Engineer: The target is an integrase SAM-like N-terminal domain-containing protein from Nitrososphaerota.

Target sequence: MINQRSVIIFNHAISSESTKTGYLNELKRFKEFYKIRDYDSLTTIEPKKLNIMIEDYIMSRIGKAERSSLNHSLSALDLFFSMNDITLNFKKIKKTQKQSCRC

Starting nanobody: QVQLVESGGGLVQPGGSLRLSCAASGITLDRYLAGWYRQAPGKQRELVARSSIRGVANYADSVKGRFTISRDNDKSTVYLQMNSLKPEDTAVYYCNIIDLGNLTSPTDESWGQGTQVTVSS

The two are predicted to dock like this:
Amino acid sequence: MINQRSVIIFNHAISSESTKTGYLNELKRFKEFYKIRDYDSLTTIEPKKLNIMIEDYIMSRIGKAERSSLNHSLSALDLFFSMNDITLNFKKIKKTQKQSCRC
Amino acid sequence: QVQLVESGGGLVQPGGSLRLSCAASGITLDRYLAGWYRQAPGKQRELVARSSIRGVANYADSVKGRFTISRDNDKSTVYLQMNSLKPEDTAVYYCNIIDLGNLTSPTDESWGQGTQVTVSS
């Protein structure tokens, strides 16, 4: 699990062990939300499906998680996928999150 | 192949209600994202509501509190209950599903042909 290639690549962008642990916990929560067994499988998801899945995951936590926790989740996902050469539309996801939090 | 048939559209006065149905043939919905989109004349298609595979609903800000998405996986049907309808809700409403049972395949979105909702006095 920890020796999965996608995680090794992801960790190259992180200098702090506490940040590595925190971001990995966010990835684990995302993975388990969709019942995906390992991290390498995340990198094989079709990009359009993956973008929708991340948006729906973040939206499912609005009102249940603090804004800082949501931002932490987005940072971990953004870094993980970008380091694994997967381009996603995080600007749209962040915009949707901000609009949904405004009353 | 998955076929989607929307129904329940029509003409209604402001403040009225409609319930849209989307029957999906040939599948069970338990591994699908399901949603409703709408398109008014001269505008881009926009998300109205989406139901995750975990049953969590997401709504556009303009419909929150008025619209409710639901699904019946045993009947392979997605619903949109629309209450307190406004003239600005006038649009063609489309059902959409996305297969999450095969995550690596190209996105195979299925769309219905749409049902017209018209809200006018």

Analyst: All structures and effects on binding here are computational predictions, not measurements.

Engineer: What does I98N+T107W+E109D do to the starting nanobody, our reference?

Analyst: Binder I98 rests on target K49, T107 hydrogen-bonds to target E46 and touches K48 and K49, and binder E109 forms a salt bridge with target K48. Computed binding is about unchanged, so the reference stays. N98 hydrogen-bonds to target K49 and W107 reaches target I52, while D109 loses the bridge. Gains and losses may cancel.

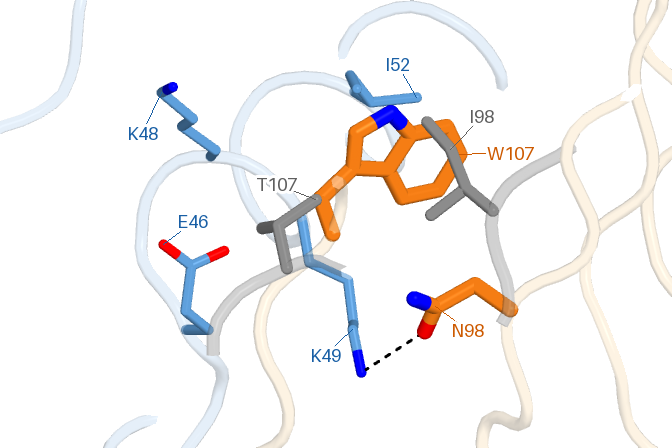
T107W and I98N, with old side chains gray, new ones orange, and target E46, K48, K49 and I52 blue. These views use one predicted model apiece and draw its polar contacts as dashes; the discussion ignores those that don't recur across predictions.

Engineer: And R54Y+V56Y+T104S?

Analyst: Binder R54 hydrogen-bonds to the target backbone at E32 and F33, near positively charged K35. Binder V56 touches target S60, and T104 touches target T44. The trial is computed to be neutral and is not kept. Y54 lies against target F33 and Y34, Y56 hydrogen-bonds to target K64, and S104 makes only faint contact. The added contacts apparently bring no net benefit.

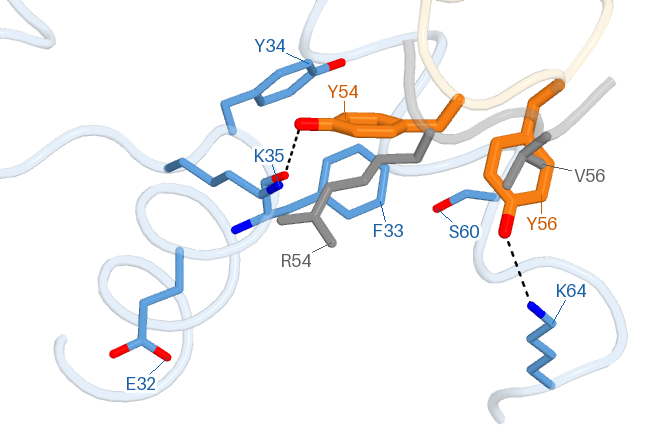
R54Y and V56Y with target F33, Y34, S60 and K64.

Engineer: What about L33D+V56Q+L103V?

Analyst: Binder L33 grazes target I52 and D56, V56 meets target S60, and L103 nestles against target I36, I45 and M53. Computed binding goes down, and no reliable pose emerges. Aspartate may repel target D56, or valine may underfill the hydrophobic patch, but the swaps cannot be separated.

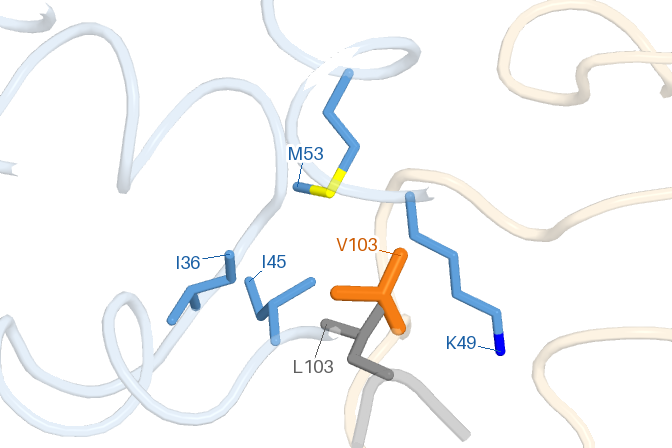
L103V with target I36, I45 and M53.

Engineer: How does L33V+R54Q fare?

Analyst: Binder L33 only skims the target, while R54 contacts target F33 near K35. The pair is computed to be favorable and becomes the reference. V33 settles against target I52, Q54 still touches target F33, and binder S52 picks up target D56. Closer packing or relief of charge repulsion could be responsible.

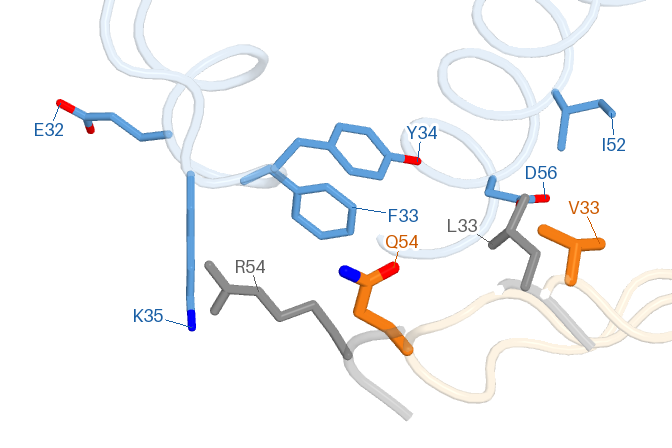
R54Q and L33V with target F33, K35, I52 and D56.

Engineer: What happens with N58L+T104D+T107D?

Analyst: Binder N58 touches target M59, T104 touches target T44, and T107 engages target E46, K48 and K49. Expected affinity holds level, and the reference stands. The pose shifts, with L58 reaching target M59, T96 and Q99, while neither aspartate keeps a stable contact. The broader leucine packing may offset those losses.

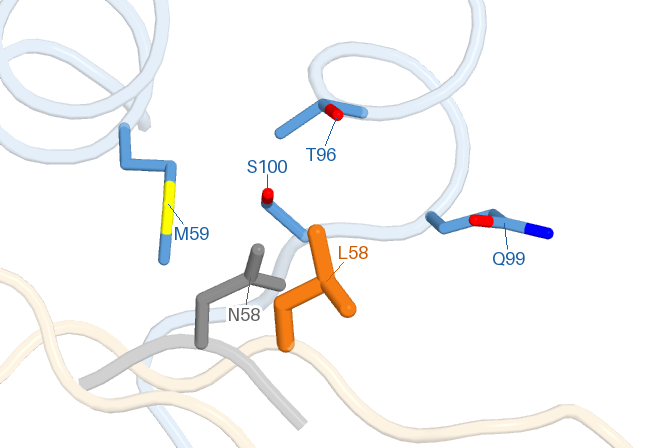
N58L with target M59, T96 and Q99.

Engineer: And L103E+E109W?

Analyst: Binder L103 covers target I36, I45 and M53, and E109 pairs with target K48. The swaps are expected to reduce affinity greatly, and the complex has no dependable pose. Putting a carboxylate against hydrophobic side chains is probably costly because it must shed water, though bulky W109 may contribute.

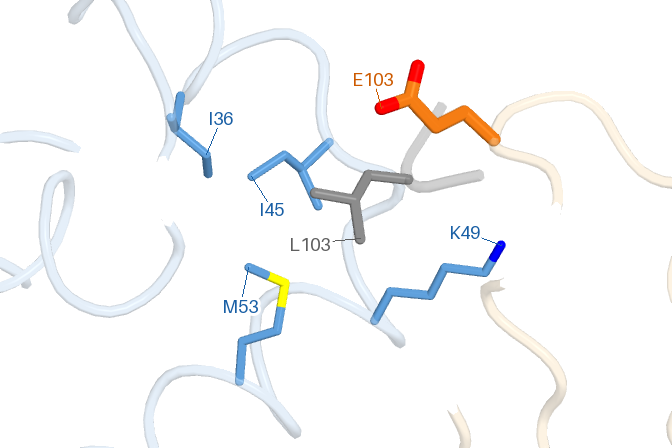
L103E overlaid on the reference pose, with target I36, I45 and M53.

Engineer: What does R50W+S105E do?

Analyst: Binder R50 forms salt bridges with target E55 and D56, and S105 hydrogen-bonds to target K49. Computed binding goes down sharply, leaving the new contacts uncertain. Tryptophan cannot balance the acidic pair, which is a plausible cause, although S105E may share the blame.

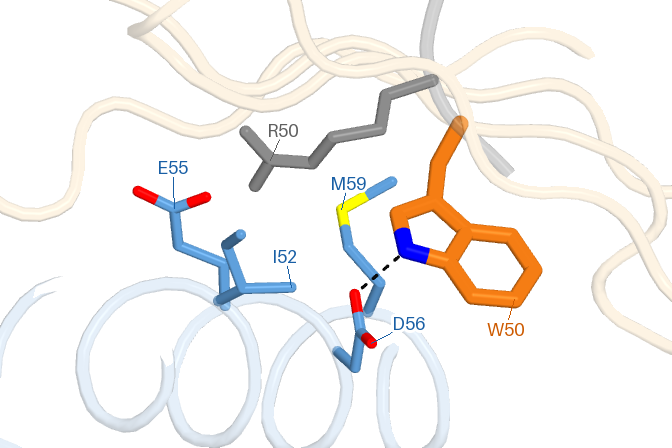
R50W with target I52, E55, D56 and M59.

Engineer: How about N58Y+D99V+L103D?

Analyst: Binder N58 meets target M59, the D99 backbone hydrogen-bonds to target K49, and L103 occupies the target's hydrophobic patch. The trial is computed to be strongly unfavorable, without a trustworthy pose. An acid at binder position 103 is again a suspect, but again it does not come alone.

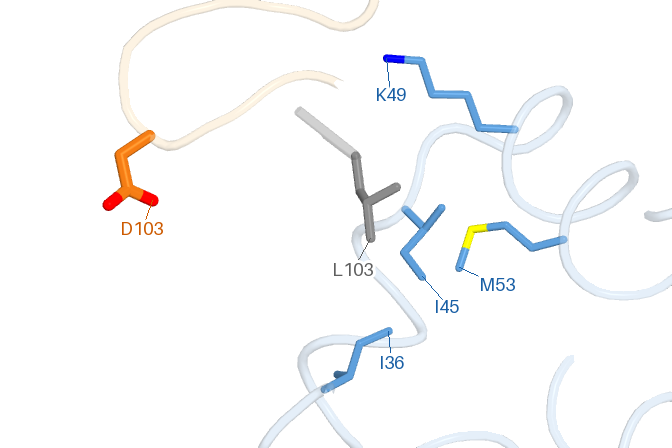
L103D overlaid on the reference pose, with target I36, I45 and M53.

Engineer: And I98L+D99N?

Analyst: In this reference, binder I98 brushes target I52, and D99 holds target K49 through its backbone. Computed binding hardly moves, so neither swap is kept. L98 leans on target K49, and N99 retains the hydrogen bond, presumably because a backbone bond needs no particular side chain.

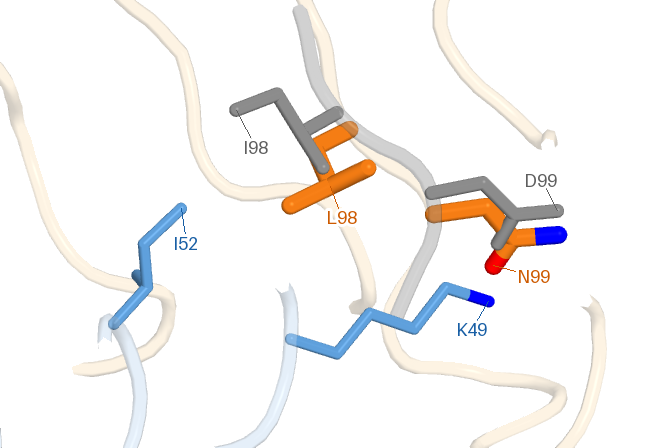
I98L and D99N with target K49 and I52.

Engineer: What comes of N58S+L103W?

Analyst: Binder N58 lies on target M59, while L103 contacts target I36, I45 and M53 and shares a backbone hydrogen bond with E46. The pair is expected to enhance affinity and is carried forward. W103 loses that bond but covers the same patch plus target S41, and S58 touches target S100. The large ring may fill the patch more completely, though S58 and nearby CDR2 adjustments could also help.

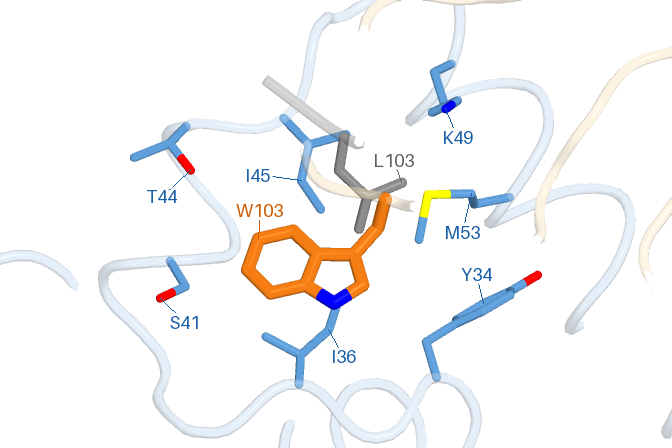
L103W with target I36, S41, I45 and M53.

Engineer: What about Q54K+T104K+T107V?

Analyst: Binder Q54 now only grazes the target, T104 has no lasting contact, and T107 hydrogen-bonds to target E46 and the K49 backbone. Computed binding goes up, making this the reference. K54 rests on target F33 and S60, and K104 stays free. V107 keeps a backbone bond to target E46 and lies along K48 and K49. Valine may suit those lysines' hydrocarbon stems, but no swap earns sole credit.

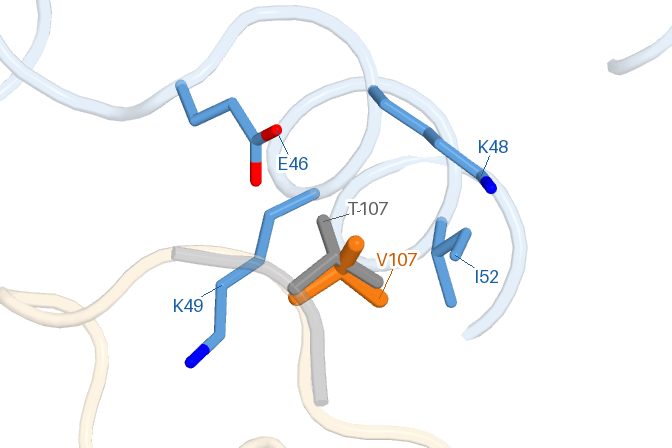
T107V with target E46, K48, K49 and I52.

Engineer: And A34V+R50K+S52F?

Analyst: Binder A34 has no regular target partner, R50 bridges to target E55, and S52 touches target M59 and hydrogen-bonds to S60. The trial is computed to be favorable, and all three swaps join the reference. F52 spreads across target E55, D56, M59 and T96. K50 keeps the bridge despite approaching target K92, and V34 stays out of contact. Binder V56 and S58 gain hydrogen bonds to the target backbone, so aromatic packing and a better-seated CDR2 are likely contributors.

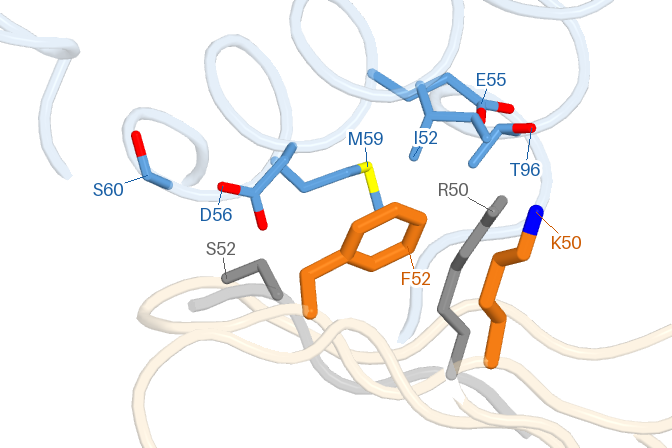
S52F and R50K with target E55, D56, M59 and T96.

Engineer: How does S58G+E109Q fare?

Analyst: Binder S58 hydrogen-bonds to the backbone of target T96, and E109 pairs with target K48. Computed binding goes down steeply, with no credible pose. Glycine removes the hydroxyl and may loosen the loop, while glutamine removes the charge. Losing that bridge is tolerated in the E109D trial, which tentatively points toward glycine.

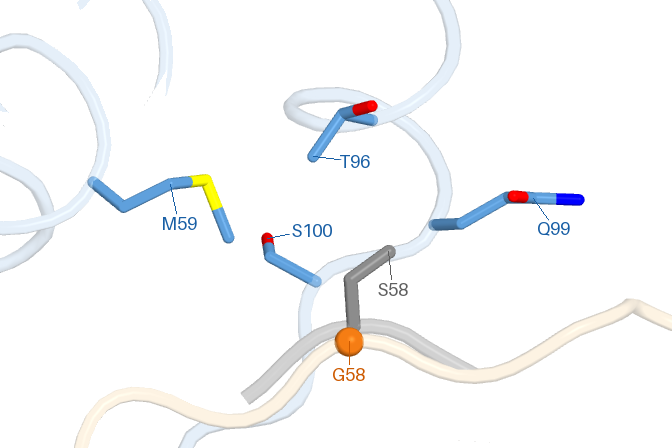
S58G overlaid on the reference pose, with target M59, T96, Q99 and S100.

Engineer: What does I98H+W103Q do?

Analyst: Binder I98 sits against target I52, and W103 spans target I36, S41, I45 and M53. The pair is expected to reduce affinity severely, and the binder cannot be placed reliably. Both swaps bring more polar groups to hydrophobic surfaces, so either could be responsible.

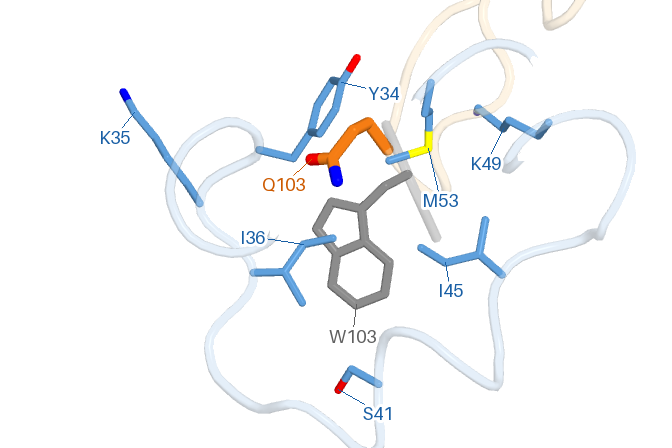
W103Q overlaid on the reference pose, with target I36, S41, I45 and M53.

Engineer: And V33K+F52Y+I53L?

Analyst: Binder V33 and I53 touch target D56, and F52 covers target E55, D56, M59 and T96. The trial is computed to be highly unfavorable. Yet K33 forms a salt bridge with target E55, and L53 adds target F33 and Y34. Y52 keeps only target D56 and M59, and binder V56 loses its backbone bond to target M59. CDR2 may be seated less well, but the contacts do not clearly explain so large a drop.

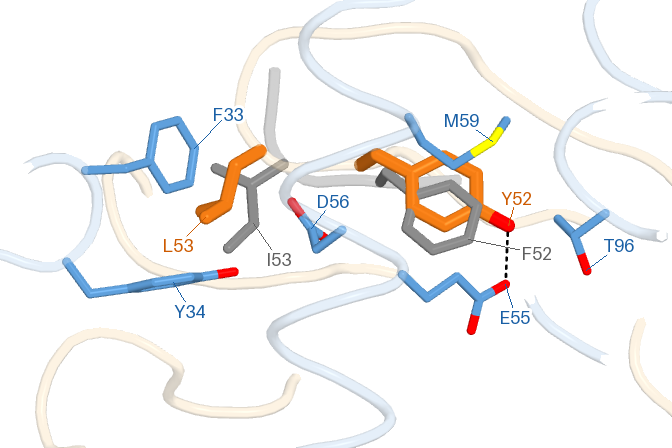
F52Y and I53L with target F33, Y34, E55, D56, M59 and T96.

Engineer: What about V33F+L100F?

Analyst: Binder V33 meets target D56, and L100 fits among target K49, I52, M53 and D56. Computed binding goes down a long way, and the pose is unresolved. Both positions face the same stretch of helix, where rigid rings may lack room.

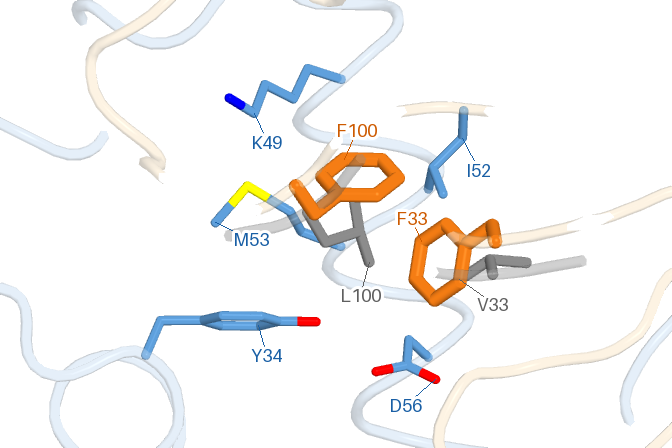
L100F and V33F with target K49, I52, M53 and D56.

Engineer: And G55W+S58G+Y59L?

Analyst: Binder G55 skims target M59 and S60, and S58 bonds to target T96. Binder Y59 pairs backbones with target Q99 and rests on C101. The swaps are expected to reduce affinity greatly. W55 merely brushes target C103, G58 and L59 lose their contacts, and binder V56 loses its backbone bond. CDR2 seems to lose its hold on the target's C-terminal stretch, with glycine at 58 again a suspect.

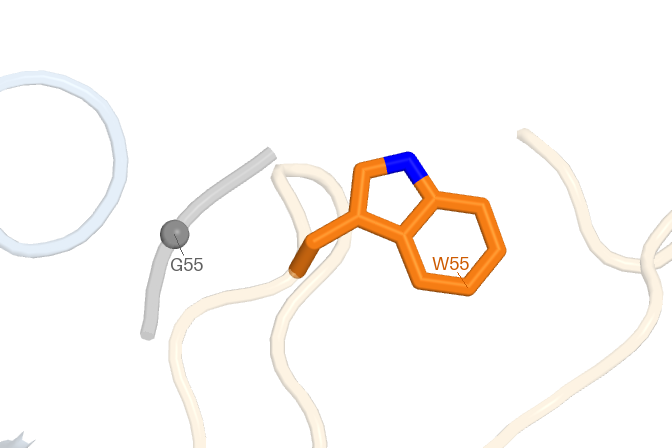
G55W, with the old binder overlaid on the new pose and no target residue near enough to draw.

Engineer: Which design is best overall?

Analyst: The current reference, which differs from the start by L33V+A34V+R50K+S52F+R54K+N58S+L103W+T104K+T107V. Its computed binding is far better, and its interface is confidently predicted.

Final nanobody: QVQLVESGGGLVQPGGSLRLSCAASGITLDRYVVGWYRQAPGKQRELVAKSFIKGVASYADSVKGRFTISRDNDKSTVYLQMNSLKPEDTAVYYCNIIDLGNWKSPVDESWGQGTQVTVSS

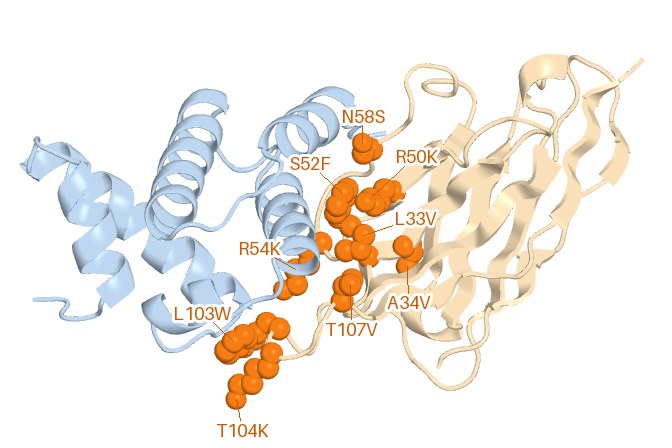
The final complex, with the target pale blue, the binder pale orange and side chains that differ from the start as orange spheres.

Engineer: What does this target want from a binder?

Analyst: The swaps come in groups, so individual preferences are inferred. In CDR3, the predictions favor a large hydrophobic residue at 103, such as tryptophan, against target I36, I45 and M53. They also favor leucine at 100 along the target helix and valine at 107 beside target K48 and K49, with binder E109 supplying a salt bridge that may be dispensable.

In CDR2, they favor a positive charge at 50 facing target E55, phenylalanine at 52 over target D56 and M59, and binder S58 and Y59 holding the target's C-terminal stretch. Compact valine suits binder position 33.

They disfavor combinations that put acids or glutamine at binder position 103, glycine at 58, tryptophan at 50, charge at 33, or phenylalanine at 33 and 100. Extra contacts alone do not ensure better predicted binding.